# Side-chain changes in a nanobody against an *Aliikangiella* acyl-CoA thioesterase

The surface that the nanobody covered on this *Aliikangiella* acyl-CoA thioesterase consisted mostly of β-strands, with exposed backbone and a mixture of hydrophobic and charged side chains. All structures and outcomes described here were predicted by computation, and none was tested experimentally.

Target sequence: MDAFNHINNTVYFRYFENARIEYFERTNINALMQKTKIGPILGETECKYLAPLTYPDKITVGAKVTEIKEKRFSQHYEVFSHKMNKVVAKGRGEIVYFNYADAQTCRIPDEILAAIDRLENQVAGER

Starting nanobody: QVQLQESGGGLVQAGGSLRLSCAASGNTSSIYIMGWYRQAPGKEREFVAAISRGGNTLYADSVKGRFTISRDNAKNTVYLQMNSLKPEDTAVYYCASLDDDYWGQGTQVTVSS

In silico complex, binder last:
Amino acid sequence: MDAFNHINNTVYFRYFENARIEYFERTNINALMQKTKIGPILGETECKYLAPLTYPDKITVGAKVTEIKEKRFSQHYEVFSHKMNKVVAKGRGEIVYFNYADAQTCRIPDEILAAIDRLENQVAGER
Amino acid sequence: QVQLQESGGGLVQAGGSLRLSCAASGNTSSIYIMGWYRQAPGKEREFVAAISRGGNTLYADSVKGRFTISRDNAKNTVYLQMNSLKPEDTAVYYCASLDDDYWGQGTQVTVSS
């Protein structure tokens, strides 16, 4: 938080990280990584600041997968301010699948692809 | 298509330093992770270091604390700063795009005792 009671801009990347970690839990990405050493590495992330947050506020952070390739997928993030009743930041993450035992990129496992598809269809249906 | 060009190799005495560079050209928009591998004569190629576009790094245990990988996204160039070089670091060093299996031609690093 800066000297004028605004949320420090770096905190949005922490919000995105938290949403990404929860996504990985719900799709079993973390569990498979522990078992196989095959899991994600963050290739890139970015944030677009739309409006400043002021403390206190209640926020909601959303994450969804927007594109899937053979060895990576893209996530879109949004931070919603309940105080301002609007999206105040958007972000993107590029998740690259990696075999940590071999130190090489690898295909996204089929069970992870299925879990992502299931989660995304569930969220779309709950709208 | 992507092309990778290494530079900066050479002969150096043990304890010395070298800085390798790898410039990427072509359709680089899908390259998120770049890195370095090396191969000594008669040995299998081994991983050295990797860096993501966002600056996240990974190092082989054998080079931690001695080598530093960095990148300049504006120039699509990755660097490997090699300090405290040892004779066992002698190898051909290859730049790679880990995403799409593009490889450079290699640059020789020779560390004399």

Residues are numbered sequentially along each chain, not by an antibody scheme. At the start, the binder's CDR2 ran along target residues Leu42 to Glu44, hydrogen bonding to the backbone. In CDR1, Tyr32 and Ile33 rested on the adjoining strand surface. In CDR3, Leu98 met target Phe98 and Thr105, while Asp101 formed a salt bridge with target Lys71. Framework residues Tyr37 and Phe47 touched target Ala103. Each candidate was built on the running best, initially this design, and compared with it.

## 1. Y32K/R53S

With Y32K/R53S, computed binding went down sharply. Binder Tyr32 had lain against target Gly43, Glu44, Arg72 and Glu94, and binder Arg53 had formed a salt bridge with Glu44. The candidate could not be placed reliably, so its new contacts were unknown and the loss could not be assigned to either change.

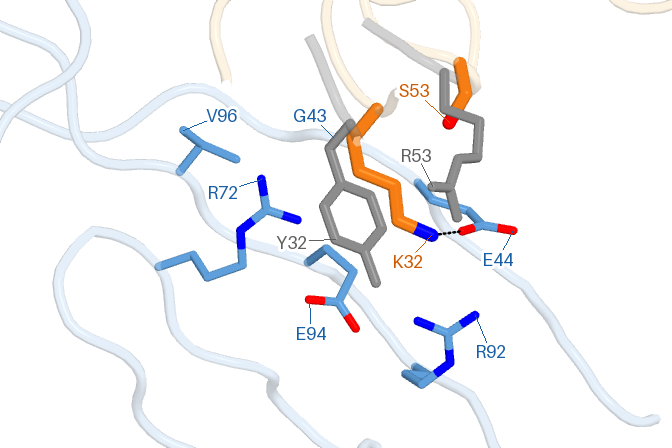
Y32K/R53S near target Gly43, Glu44, Arg72 and Glu94, with old side chains in gray, new ones in orange and target residues in blue. Only one of the repeated predictions is pictured each time, with dashes for its possible hydrogen bonds; only those that persist from model to model count as bonds in the text.

## 2. G54A/N56D

The CDR2 pair G54A/N56D was expected to enhance affinity greatly and became the running best. Ala54 kept the glycine's backbone hydrogen bond to target Gly43 and added contact with Leu42 and Glu44. Asp56 gave up the asparagine's bond to the Leu42 backbone and only grazed Ile41 and Leu42. A well-fitting methyl group at 54 was a plausible explanation, although neither change was tested alone.

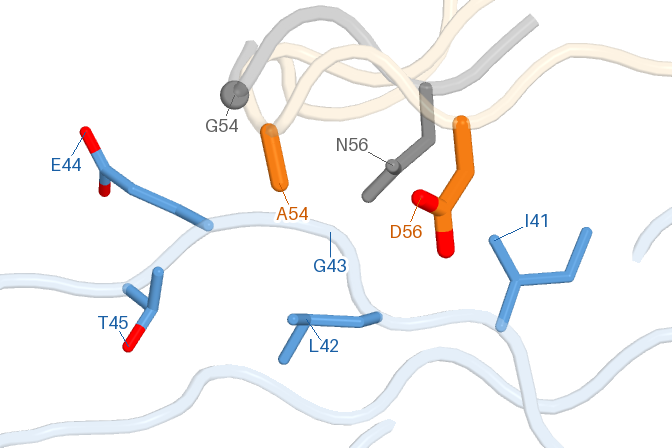
G54A/N56D beside target Ile41, Leu42, Gly43 and Glu44.

## 3. Y32H

Y32H was expected to reduce affinity. Histidine still reached target Gly43, Arg72, Glu94 and Val96, all touched by Tyr32 in the running best, but lost Glu44. The smaller, more polar ring probably covered this patch less completely.

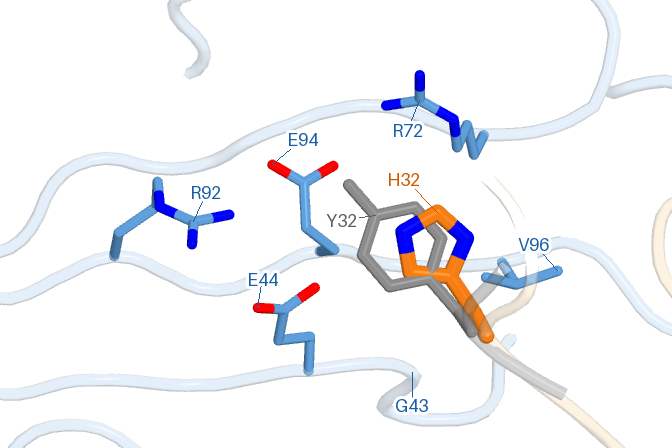
Y32H among target Gly43, Glu44, Arg72, Glu94 and Val96.

## 4. S52L/L58M

Computed binding fell steeply with S52L/L58M. In CDR2, Ser52 had hydrogen bonded to the backbone of target Leu42 and sat against Gly43, while Leu58 had touched target Phe98 and Tyr100. No dependable binding geometry emerged. Leucine lacks serine's hydroxyl and may have crowded the strand, but the methionine could also have contributed.

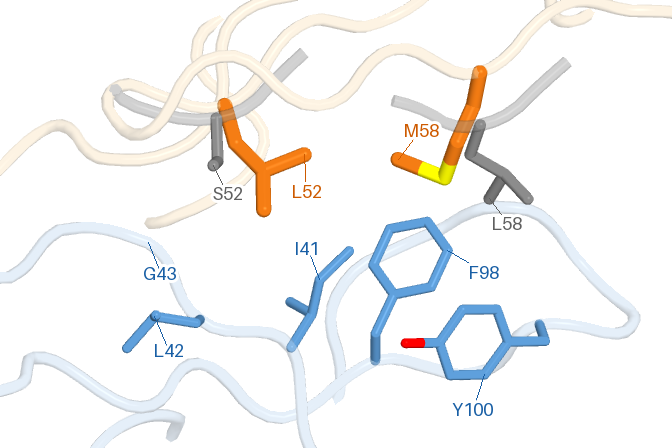
S52L/L58M with target Leu42, Gly43, Phe98 and Tyr100.

## 5. D100E

D100E left computed binding essentially unchanged and was not kept. Neither acid at this CDR3 position made lasting contact with the target, so the longer side chain apparently had nothing to gain.

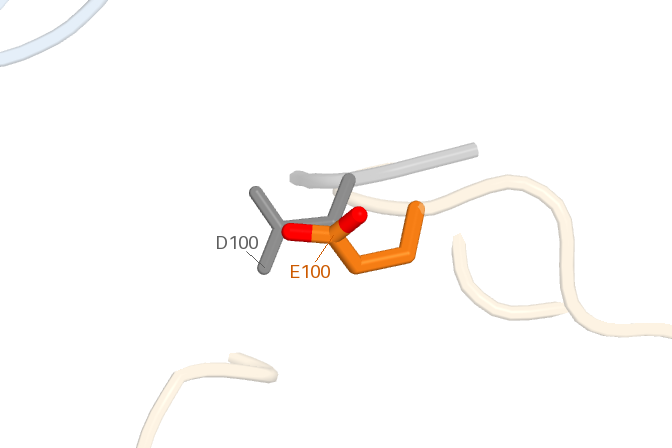
D100E, with no target residue near enough to be drawn.

## 6. L98K

When L98K was introduced in CDR3, computed binding went down. Lysine preserved the backbone hydrogen bond to target Thr105 and gained contact with Gln104, including a hydrogen bond, but lost the leucine's contact with target Phe98. The new polar interaction seemingly did not repay the loss of hydrophobic packing.

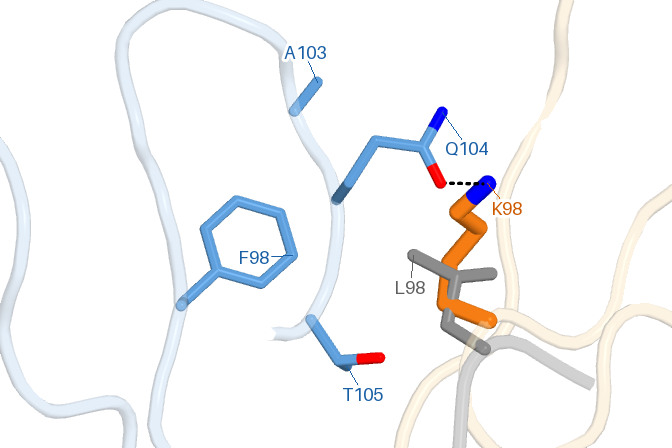
L98K near target Phe98, Gln104 and Thr105.

## 7. A54S/D56G

A54S/D56G was expected to reduce affinity. Ser54 retained the backbone bond to target Gly43 and added a hydrogen bond to the Leu42 backbone, but no longer touched Glu44. Gly56 lost the aspartate's faint contacts with Ile41 and Leu42. Poorer packing or a more flexible loop could have outweighed the added bond.

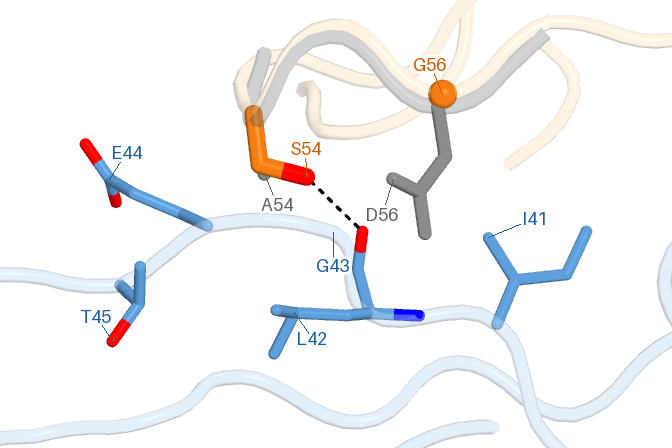
A54S/D56G alongside target Ile41, Leu42, Gly43 and Glu44.

## 8. Y32D

Y32D sent computed binding down by a large margin. Aspartate kept contact with target Gly43 and formed a salt bridge with Arg72, as did binder Asp99. However, it lost the ring's packing against Glu44, Glu94 and Val96 and placed a negative charge near Glu44. Lost coverage and repulsion probably outweighed the new charge pairing.

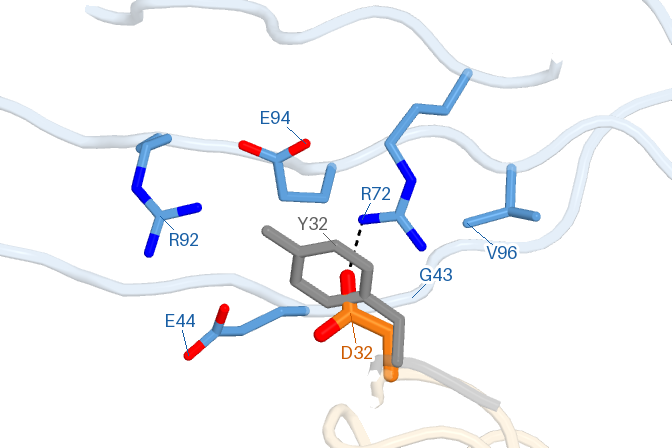
Y32D with target Gly43, Glu44, Arg72, Glu94 and Val96.

## 9. R53N/D56L

Computed binding held roughly steady with R53N/D56L, and the pair was not adopted. Asn53 replaced the salt bridge to target Glu44 with a hydrogen bond and kept the backbone bond to Gly43. Leu56 settled against Ile41 and Leu42 more fully than aspartate had. Both changes may have been neutral, or a gain may have offset a loss.

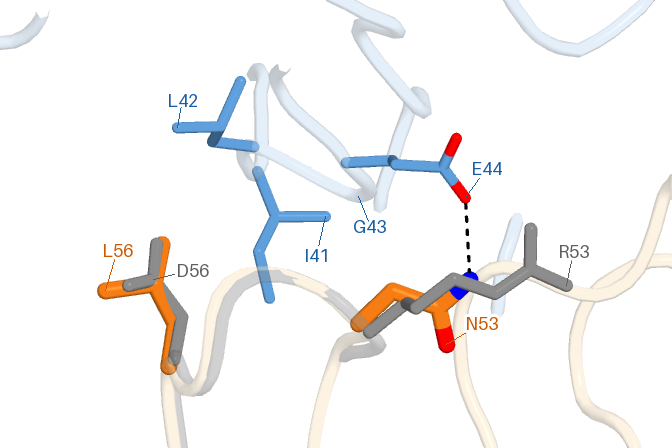
R53N/D56L along target Ile41, Leu42, Gly43 and Glu44.

## 10. S30L/D56F

S30L/D56F was expected to enhance affinity and became the running best. In CDR1, Leu30 brushed target Arg72, where serine had made no persistent contact. Phe56 replaced the aspartate's marginal contacts with packing against target Ile41 and Tyr100. An aromatic ring suits such hydrophobic neighbours, making it the likelier contributor, though its effect was not isolated.

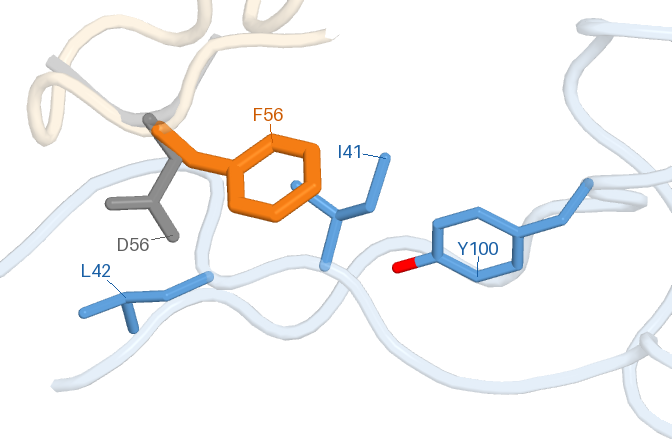
D56F with target Ile41, Leu42 and Tyr100.

## 11. T57I

T57I made no appreciable difference to computed binding, and threonine was retained. Although it lay between binder Phe56 and Leu58, both of which touched the target, position 57 made no consistent contact with either side chain.

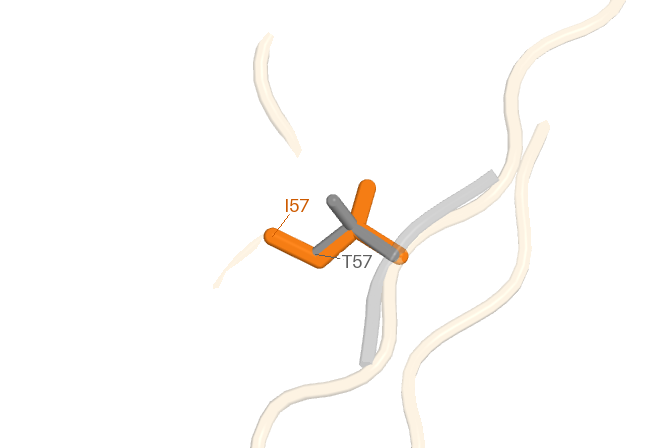
T57I, which had no target residue within drawing range.

## 12. I33F/R53N

I33F/R53N was expected to reduce affinity severely. Phe33 kept the isoleucine's contact with target Ile41 but exchanged Val96 for Phe98 and Thr105, and Asn53 again hydrogen bonded to Glu44 in place of the salt bridge. Elsewhere, binder Tyr32 lost target Val96 and binder Phe56 lost target Tyr100. Since candidate 9 had accommodated Asn53, albeit with another partner change, the bulkier ring at 33 was the more probable cause.

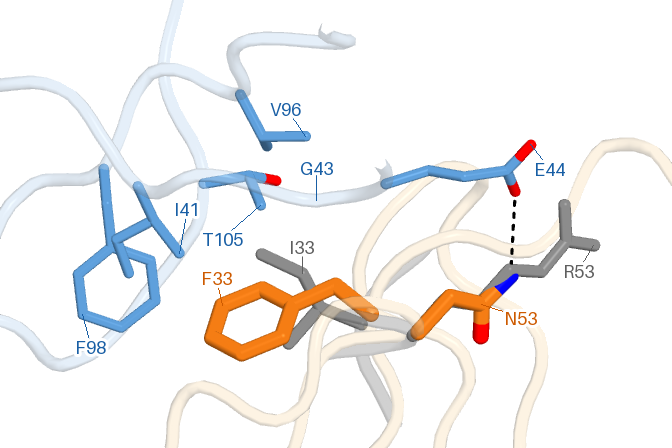
I33F/R53N near target Ile41, Glu44, Val96, Phe98 and Thr105.

## 13. Y32D/I33W

With Y32D/I33W, computed binding dropped markedly. The pair replaced the CDR1 side chains that had covered target Ile41, Val96 and the patch around Gly43, and the resulting complex was too uncertain to interpret. Y32D alone had been very damaging, so the tryptophan's own effect remained unknown.

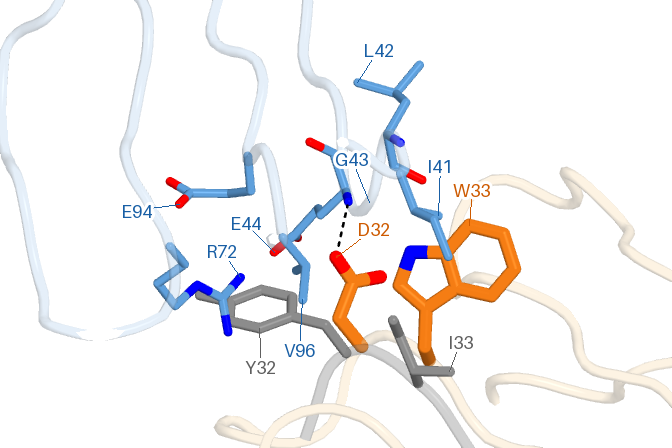
Y32D/I33W with target Ile41, Gly43, Glu44, Arg72 and Val96.

## 14. D99Y

Computed binding went up with D99Y, which became the running best. In CDR3, Asp99 had only skimmed target Lys71, Val96 and Thr105. Tyrosine lay against Lys71, Arg72 and Val96, hydrogen bonded to Arg72, and bonded to Lys71 through its backbone. Aromatic rings can pack along the long side chains of lysine and arginine, which may explain why tyrosine suited this basic patch better than an acid.

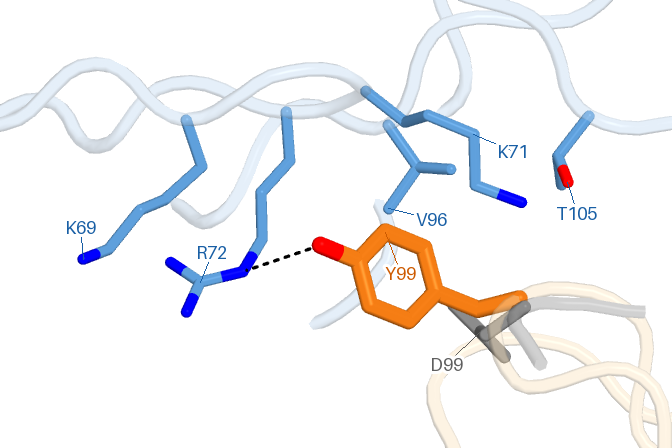
D99Y among target Lys71, Arg72 and Val96.

## 15. Y32F/F56Y

Y32F/F56Y left computed binding about level and was not carried forward. Phe32 reproduced the tyrosine's contacts, suggesting that the ring mattered more than the hydroxyl. Tyr56 stayed against target Ile41 but lost target Tyr100, with no evident net cost to the pair.

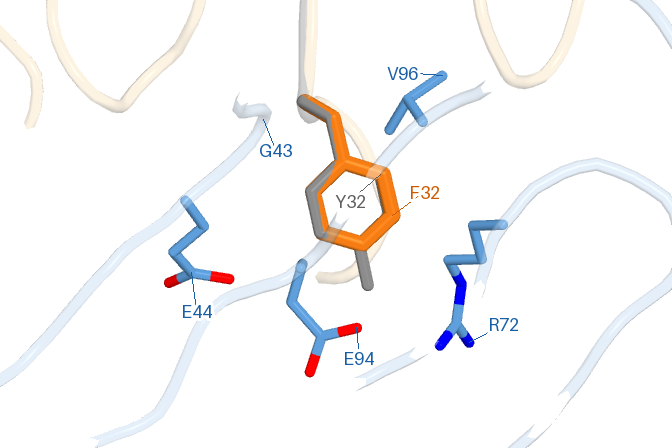
Y32F with target Gly43, Glu44, Arg72, Glu94 and Val96.

## 16. L30Y

L30Y was expected to leave affinity much as it was, so leucine stayed. Like leucine, tyrosine made only glancing contact with target Arg72, consistent with a position at the rim of the interface.

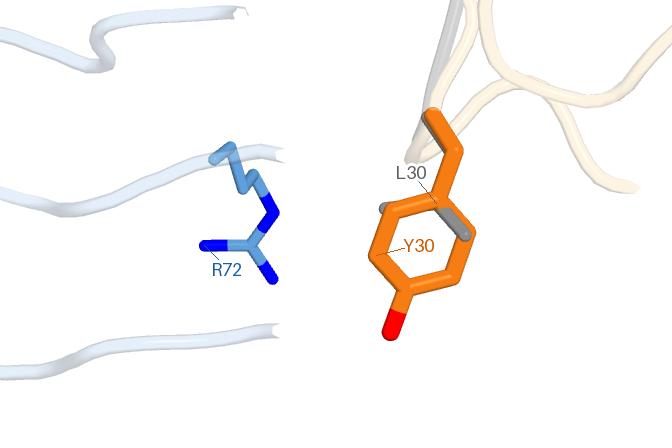
L30Y beside target Arg72.

## 17. I33Y/Y99R

Computed binding went down with I33Y/Y99R, and the candidate was discarded. The nanobody docked differently, with Tyr33 keeping target Ile41 but leaving Val96 for Leu42. Arg99 lost the tyrosine's contacts with Lys71, Arg72 and Val96 and moved to Ile41, and both new residues hydrogen bonded to the Leu42 backbone. Bulk at 33 or a positive charge facing the basic patch could have driven the shift.

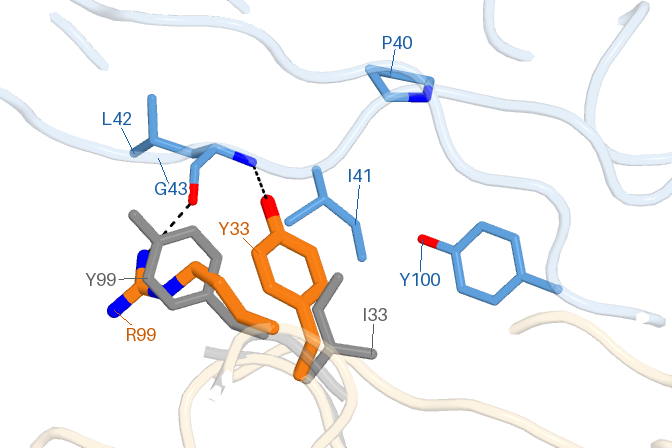
I33Y/Y99R near target Ile41, Leu42 and Gly43, with the old binder superimposed on the new pose.

## The final design and the target's preferences

Candidate 14 was the best design overall. It differed from the start by S30L/G54A/N56F/D99Y, had a confidently predicted interface, and was expected to enhance affinity greatly over the starting nanobody.

Final nanobody: QVQLQESGGGLVQAGGSLRLSCAASGNTSLIYIMGWYRQAPGKEREFVAAISRAGFTLYADSVKGRFTISRDNAKNTVYLQMNSLKPEDTAVYYCASLYDDYWGQGTQVTVSS

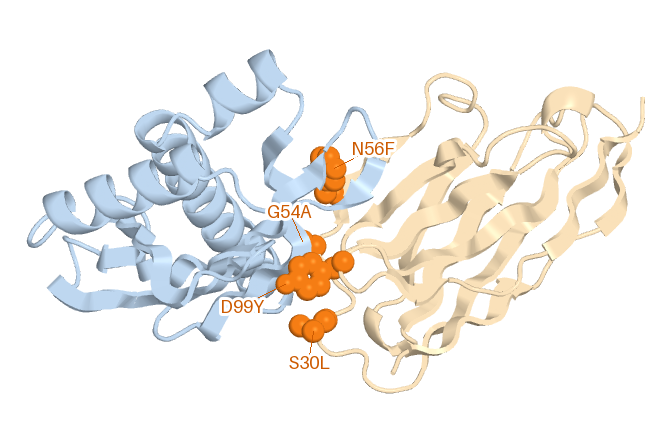
The final complex, with the target in pale blue, the binder in pale orange and side chains that differ from the start as orange spheres.

The predictions favored a CDR2 that fitted closely against the target's Leu42 to Glu44 strand, with serine at 52, alanine at 54 and backbone hydrogen bonds to Gly43. Position 53 faced Glu44 with arginine, although asparagine was tolerated in one pairing. Around this core they favored six-membered aromatic rings: tyrosine or phenylalanine at 32 over Gly43, Glu44 and Val96, the same at 56 against Ile41, and tyrosine at 99 against Lys71 and Arg72. Aliphatic side chains completed the interface, with Ile33 on target Ile41 and Val96, and Leu58 and Leu98 on target Phe98. The framework contacts with Ala103 persisted but were never varied, and the changes tried singly at binder positions 30, 57 and 100 mattered little.

The predictions disfavored histidine or aspartate at 32 and lysine at 98. Aromatic residues at 33, leucine at 52 and arginine at 99 also warranted caution, though each appeared only alongside another change. On this surface, trading close packing for a new hydrogen bond or salt bridge repeatedly coincided with weaker computed binding.